# Tuning a minibinder against a PadR-family transcription regulator

How does a binder cover a surface where hydrophobic side chains lie among charged ones? Burying the first kind is usually favorable, while burying the second costs hydration that a polar partner has to repay. That was the problem posed by this site on an Actinomycetes transcription regulator containing a PadR N-terminal domain.

Target sequence: MRSSQLLKGVLDIAVMAALSRRELYGLELLERLRAEGLTPLGDPSVYGVLRRLEQDGLVTARLEPSASGPARKYYSITPKGRADLDAADAEWSRLARVVNRLLEMRNEREQR

Starting binder, 91 residues in four helices: SEEEKVEEQIELNREVYEAVKAQLEAEGRDDPATERKLKILASIMRIMIKDGDGEEDLEDAIERIKEAAESPEEAEEIKELLDLYFEVLFR

A model of the two together, with the target as the first chain:
């Protein structure tokens, strides 16, 4: 199955943006993304993003033992991750302006 | 260290397996076939922790499920357990 680079890039930005505010554990992160209207493609997709971000040093994690079940994994954005998020934010803003302008031109009324 | 992080994830995987198993047992799903499917899934997740790169992890897991299952029906049942596995993992 093919996955688009755009979908991967959008989820990466969303995950890092959520983590830029504070440390979150997995369910808390998923709930945040859902509350903002970004429906994850599935829990494995978010897991894959987090693993990739950890491997790239953009996110770090720690385990907190639990007496009543599996340890809870907490994720934090790193300084490298913040720098990467800032660059992604700028690029996303630039891309959005281009696309919005083209869409506006599609719908523009002729003025005289 | 990197080795310590991997060992922590492997231990977490074992804890998730036990929690999912306990949940299924509470629902009356403690038959040998269900346990077999859950063990297959846990083994696949362990491989992904050690060898996965994140980029294709979901697709790799699904392919490994198809390879390990005895039938397409079993493969679908294991995929359903994958959703529960991640739900517990992320709690």
């Amino acid at each position: 199955m093919r996955s688009s680079q755009l979908l991967k890039g959008v989820l990466d930005i969303a995950v890092m943006a959520a983590l830029s505010r504070r440390e979150l554990y997995g369910l808390e992160l998923l709930e945040r993304l859902r509350a903002e209207g970004l429906t994850p493609l599935g829990d494995p997709s978010v897991y894959g993003v987090l693993r990739r971000l950890e491997q790239d040093g953009l996110v770090t994690a720690r385990l907190e033992p639990s007496a009543s079940g599996p340890a809870r994994k907490y994720y934090s954005i790193t300084p490298k991750g913040r720098a990467d998020l800032d660059a992604a934010d700028a690029e996303w803003s630039r891309l959005a302006r281009v696309v919005n302008r083209l869409l506006e031109m599609r719908n523009e009324r002729e003025q005289r | 260290s990197e080795e310590e992080k991997v060992e922590e994830q492997i231990e977490l995987n074992r804890e998730v397996y036990e929690a999912v198993k306990a949940q299924l047992e509470a629902e009356g799903r403690d038959d040998p076939a269900t346990e077999r499917k859950l063990k297959i899934l846990a083994s696949i997740m362990r491989i992904m922790i050690k060898d996965g790169d994140g980029e294709e992890d979901l697709e790799d897991a699904i392919e490994r499920i198809k390879e390990a299952a005895e039938s397409p029906e079993e493969a679908e049942e294991i995929k359903e357990l994958l959703d529960l596995y991640f739900e517990v993992l992320f709690r």

All structures and outcomes here were computed from predicted models of the interface, and none was measured. Each candidate was made from the best design so far, the incumbent, and compared with it.

## 1. F86M

F86M, in binder helix 4, came out behind in the prediction. Phe86 had rested against the target's Asp43, Pro44 and Tyr47, whereas the methionine version could not be placed on the target reliably. A flexible side chain was probably a poor substitute for the broad, rigid ring. The starting design remained the incumbent.

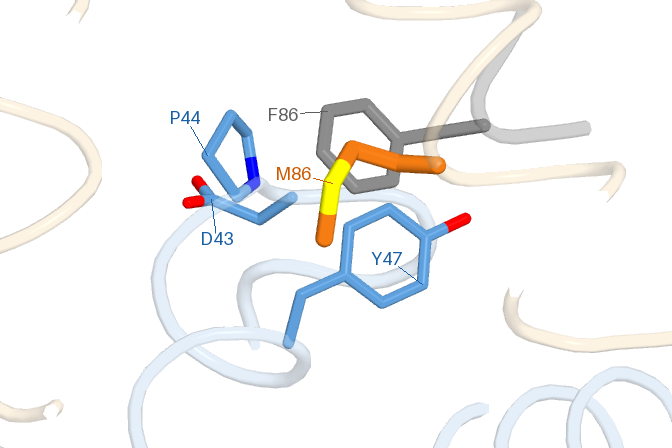
F86M with the old side chain in gray, the new one in orange, and target Asp43, Pro44 and Tyr47 in blue. These views use one predicted model apiece and draw its polar contacts as dashes; the text counts only contacts that most of the models share.

## 2. Q9D

Q9D, in helix 1, ranked higher and was carried forward. Binder Gln9 had hydrogen-bonded to target Lys73, and Asp9 formed salt bridges with both that lysine and target Arg51. Fuller engagement of this patch plausibly outweighed the costs: the new carboxylate lay near target Glu54, binder Gly52 and Asp57 lost their bonds to target Arg51, and binder Phe90 lost contact with target Val46.

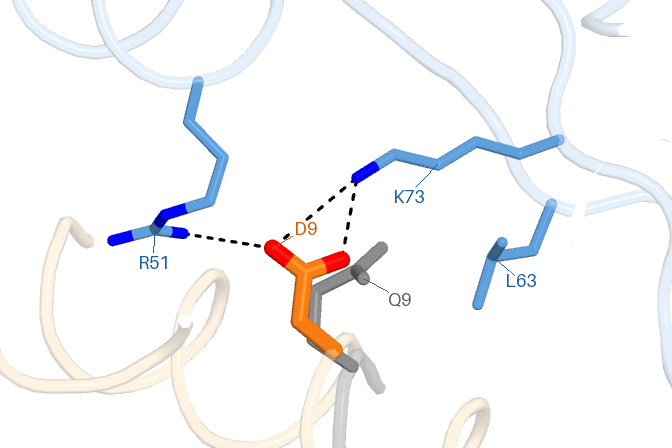
Q9D beside target Arg51, Leu63 and Lys73.

## 3. L58I

With L58I, in helix 3, predicted binding was stronger, and this candidate became the incumbent. Both isomers packed against target Pro44, so that contact did not explain the gain. Elsewhere, binder Gly52 and Asp57 recovered their bonds to target Arg51, and binder Phe90 returned to target Val46. In exchange, binder Ile49 lost a backbone hydrogen bond to target Arg51, and binder Val88 left target Pro70. Moving the side chain's branch point may have let the binder settle differently.

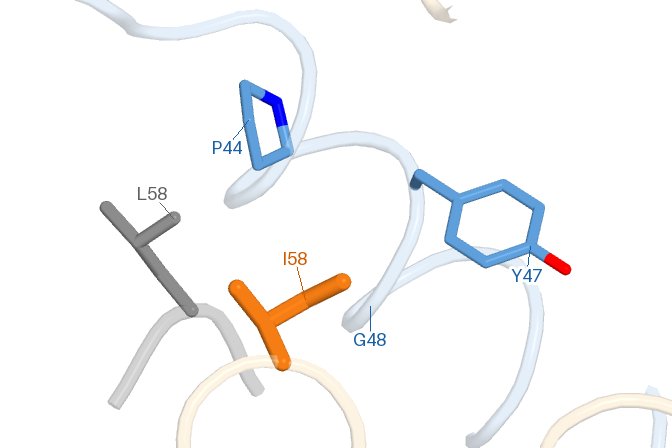
L58I, with the old binder laid onto the new pose, near target Pro44, Tyr47 and Gly48.

## 4. V16F+D57W

V16F+D57W, in helices 1 and 3, scored far below the incumbent and was dropped. Binder Val16 had touched target Pro70, and binder Asp57 had paired with target Arg51. With both aromatics installed, no dependable binding mode emerged. Crowding and the loss of the salt bridge were both reasonable suspects, but neither mutation was tested alone.

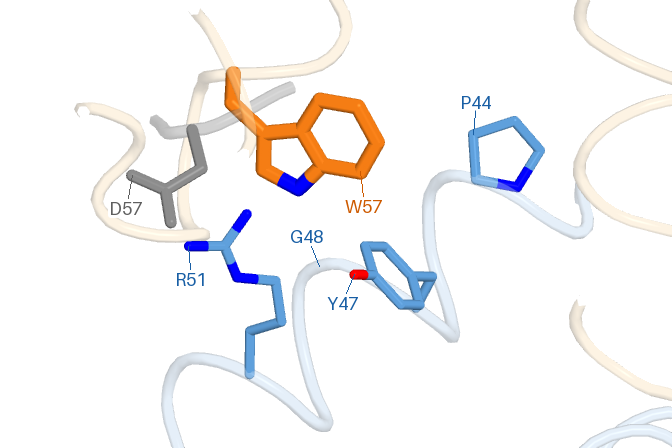
D57W among target Pro44, Tyr47, Gly48 and Arg51.

## 5. E2R+K66E

For E2R+K66E, in helices 1 and 3, the predicted effect was positive, and both mutations were kept. Neither original residue had a persistent partner on the target. Afterwards binder Arg2 only grazed target Gln55, and binder Glu66 still had no partner.

Farther away, binder Met48 gained packing against target Arg51, as did binder Val88 against target Pro70. Binder Met45 left target Tyr47, and binder Gly52 lost its bond to target Arg51. These exchanges offered no clear explanation, and the gain could not be assigned to either charge reversal.

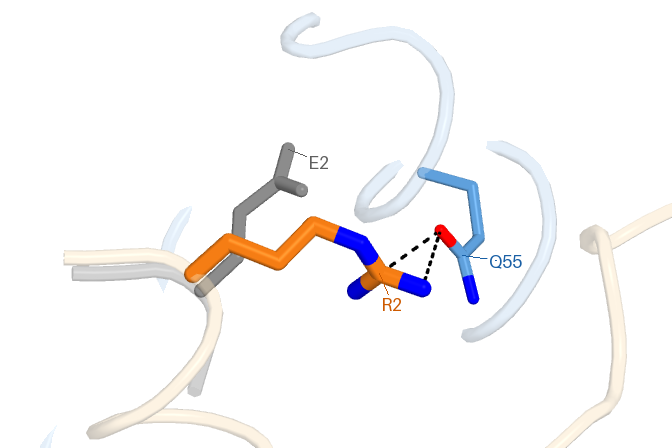
E2R next to target Gln55.

## 6. E15Q

E15Q, in helix 1, ranked level with the incumbent and was not adopted. Like the glutamate, binder Gln15 lay against target Pro70 and hydrogen-bonded to the backbone of target Ala71, suggesting that the charge was dispensable. Binder Val88 slipped off target Pro70 at no evident cost.

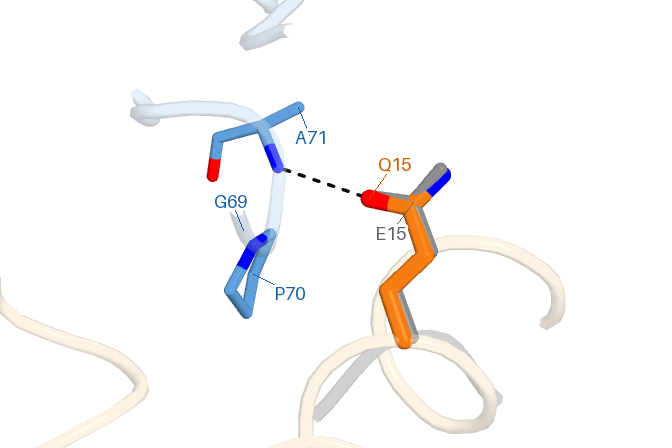
E15Q alongside target Gly69, Pro70 and Ala71.

## 7. I58E

Predicted binding was weaker with I58E, in helix 3, so isoleucine stayed. In the incumbent, Ile58 packed against target Pro44 and Tyr47. Glu58 kept the proline contact and hydrogen-bonded to target Ser45, but gave up the tyrosine.

Binder Gly52 and Gly54 gained backbone hydrogen bonds to target Arg51 and Arg52, respectively. However, binder Met48 lost its packing against target Tyr47 and Arg51, and binder Phe90 lost target Leu50. The added hydrogen bonds apparently did not repay the lost packing and the cost of putting a charge in a hydrophobic spot.

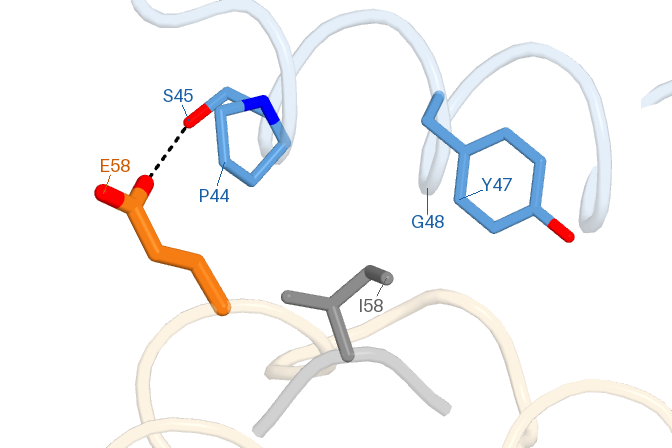
I58E with target Pro44, Ser45, Tyr47 and Gly48.

## 8. M48L

M48L, in helix 2, had a neutral predicted effect, and the incumbent stood. Binder Leu48 kept the backbone hydrogen bond to target Arg51 but lost methionine's packing against that arginine and target Tyr47. Binder Met45 moved onto the tyrosine, which may have compensated, while binder Val88 again left target Pro70.

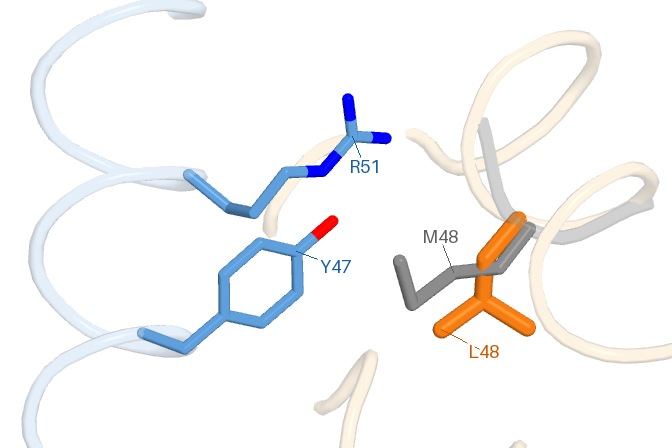
M48L beside target Tyr47 and Arg51.

## 9. F90D+R91A

F90D+R91A, at the binder's C-terminus, came out far behind in the prediction and was discarded. Phe90, at the end of helix 4, had nestled among target Gly26, Asp43, Val46, Tyr47 and Leu50, with a main-chain hydrogen bond to target Leu27. The backbone of binder Arg91 had bonded to target Arg72.

The double mutant gave no trustworthy model of the complex. A likely reason was that aspartate put a small, charged group into a largely hydrophobic pocket beside target Asp43, although R91A could also have contributed.

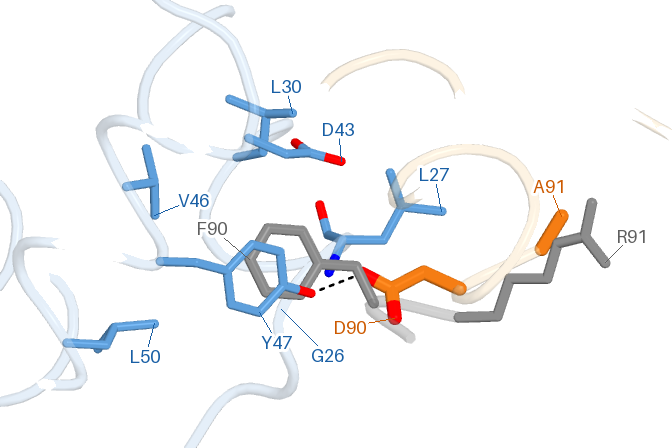
F90D+R91A with target Gly26, Leu27, Leu30, Asp43, Val46, Tyr47 and Leu50.

## 10. F90M+R91K

F90M+R91K, at the same two positions, ranked lower and was set aside. Both backbone hydrogen bonds survived. Binder Met90 touched target Gly26, Leu30, Val46 and Tyr47, but missed Asp43 and Leu50, which the ring had reached. Binder Phe86 also lost target Asp43, and binder Met48 stopped packing against target Arg51. This conservative pair did less harm than the previous one, consistent with a pocket that prefers hydrophobic bulk, but again position 90 was not changed alone.

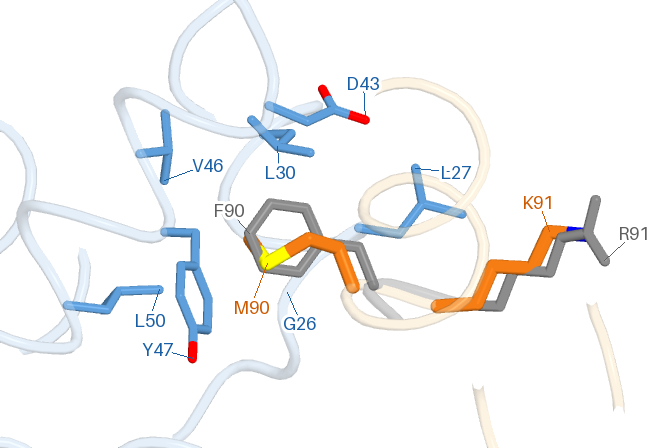
F90M+R91K with target Gly26, Leu27, Leu30, Asp43, Val46, Tyr47 and Leu50.

## 11. E59D

E59D, in helix 3, scored on a par with the incumbent and was not kept. Binder Glu59 had formed a salt bridge with target Lys8, which the shorter aspartate scarcely reached. That ion pair therefore seemed to add little, as is common when water competes for both charges.

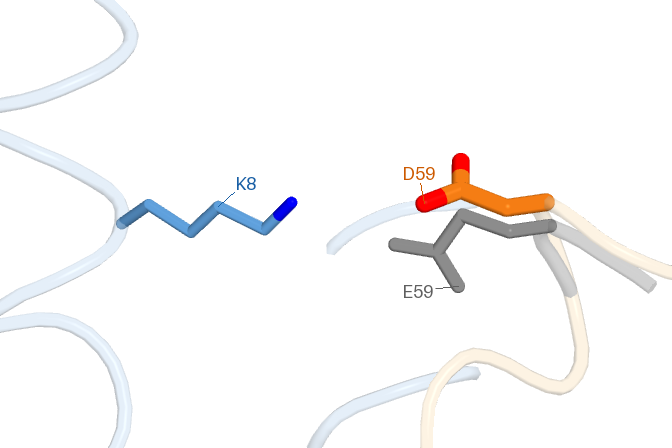
E59D near target Lys8.

## 12. R2H

R2H, at the start of helix 1, left predicted binding essentially unchanged, so Arg2 remained. Either residue only brushed target Gln55, and binder Val88 lost its contact with target Pro70. Arginine itself was apparently not required here.

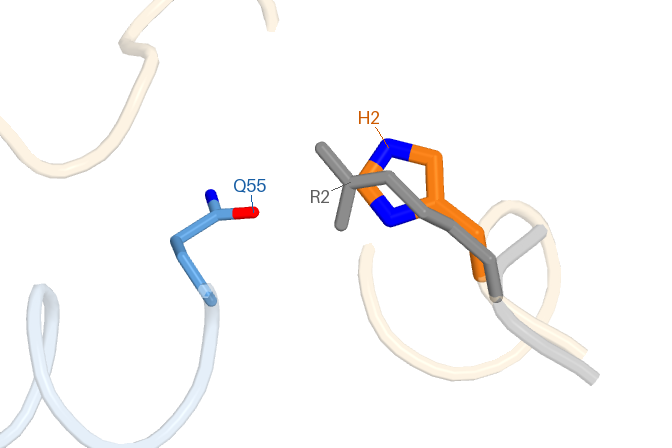
R2H next to target Gln55.

## 13. E15I

The predicted effect of E15I, in helix 1, was negative, and Glu15 was retained. Isoleucine still packed against target Pro70, but its side chain could not hydrogen-bond to the backbone of target Ala71. Binder Leu12 lost contact with that alanine too. Since glutamine had been tolerated, the useful feature was probably a polar tip able to bond to this target loop.

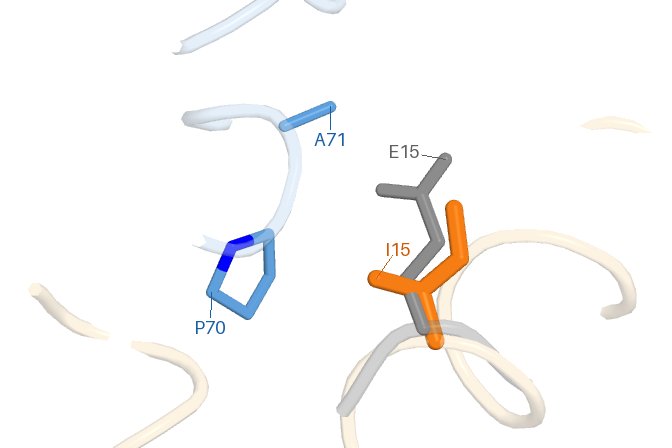
E15I alongside target Pro70 and Ala71.

## 14. D9W+E87N

D9W+E87N, in helices 1 and 4, ranked much lower and was not carried forward. In the incumbent, Asp9 formed a salt bridge with target Lys73 while lying near target Glu54. Trp9 instead packed against target Tyr47, Arg51 and Lys73 and hydrogen-bonded to Glu54. Binder residue 87 had only glancing contact with target Asp43 in either form.

Binder Gly54 gained a backbone bond to target Arg52, while binder Met48 lost its packing against target Arg51. The contacts did not account for so large a drop. The indole may have disturbed its neighbors, but an effect of E87N could not be excluded.

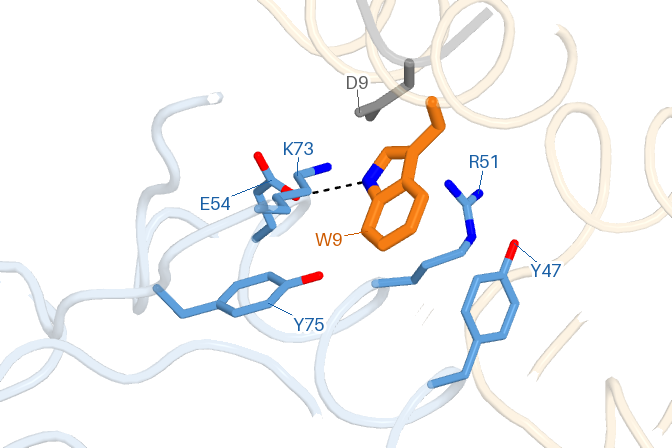
D9W among target Tyr47, Arg51, Glu54, Lys73 and Tyr75.

## 15. E55K

E55K, in the loop before helix 3, came out even in the prediction, leaving the incumbent in place. Binder Glu55 had sat near the like-charged target Asp56. Lysine removed that pairing but merely skimmed target Arg52, and binder Val88 left target Pro70. The original repulsion was presumably too mild for its removal to matter.

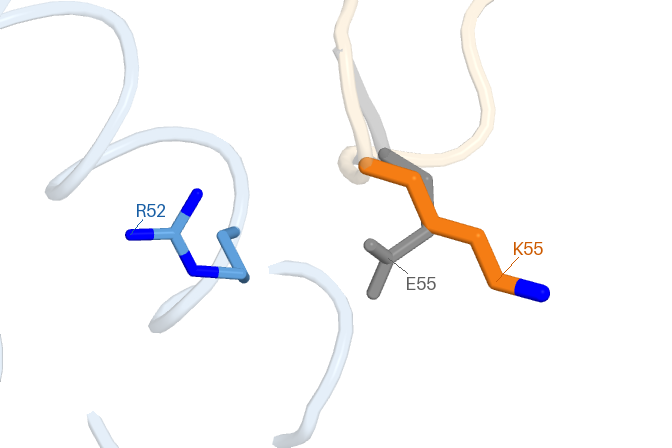
E55K near target Arg52.

## 16. D9Y

D9Y, in helix 1, scored about the same as the incumbent, so Asp9 stayed. Tyrosine gave up the salt bridge to target Lys73, but packed against target Glu54, Leu63 and Lys73 and replaced the charge repulsion with a hydrogen bond to Glu54. Binder Val88 once more lost target Pro70. Packing plus a hydrogen bond appeared to serve this patch about as well as an ion pair.

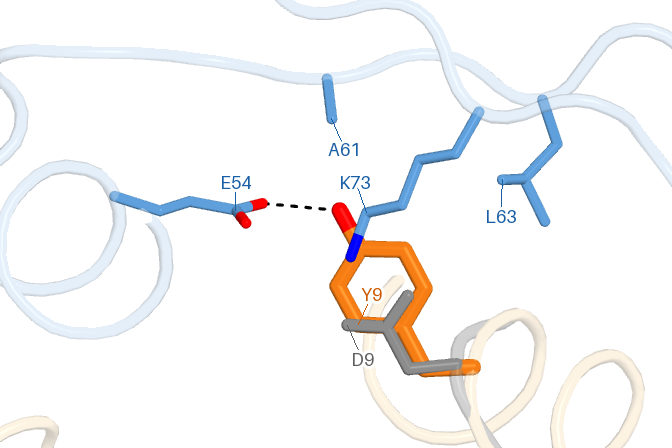
D9Y with target Glu54, Ala61, Leu63 and Lys73.

## The best design and what this target wants

The best design was candidate 5, which carried E2R+Q9D+L58I+K66E. It ranked far higher than the starting binder, and its interface was predicted with confidence.

Final sequence: SREEKVEEDIELNREVYEAVKAQLEAEGRDDPATERKLKILASIMRIMIKDGDGEEDIEDAIERIEEAAESPEEAEEIKELLDLYFEVLFR

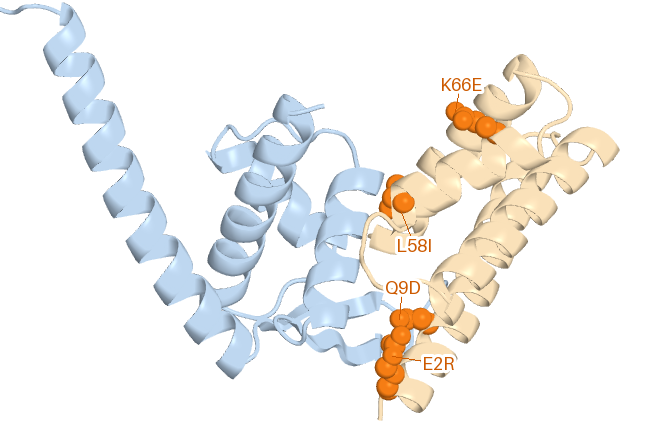
The whole final complex, with the target in pale blue, the binder in pale orange and the side chains that differ from the start as orange spheres.

The predictions favored a hydrophobic core built around target Pro44 and Tyr47. The binder supplied it with aromatic rings at 86 and 90, isoleucine at 58, and support from Met48 and Leu89, with leucine also acceptable at 48. The evidence for Phe90 came only from paired mutations. Backbone hydrogen bonds tied the binder's C-terminus to target Leu27 and Arg72.

Around that core, the models favored aspartate or tyrosine at binder position 9, facing target Lys73, and glutamate or glutamine at 15, bonding to the backbone of target Ala71. The best design also kept the compact Val16 against target Pro70 and Asp57 paired with target Arg51. Binder positions 2, 55 and 59 tolerated the alternatives tried singly.

The changes to avoid, as predicted, were methionine for the ring at binder position 86, a negative charge at 58, and a purely hydrophobic side chain at 15. The paired changes that replaced Phe90 or introduced tryptophan at 9 or 57 were disfavored as well.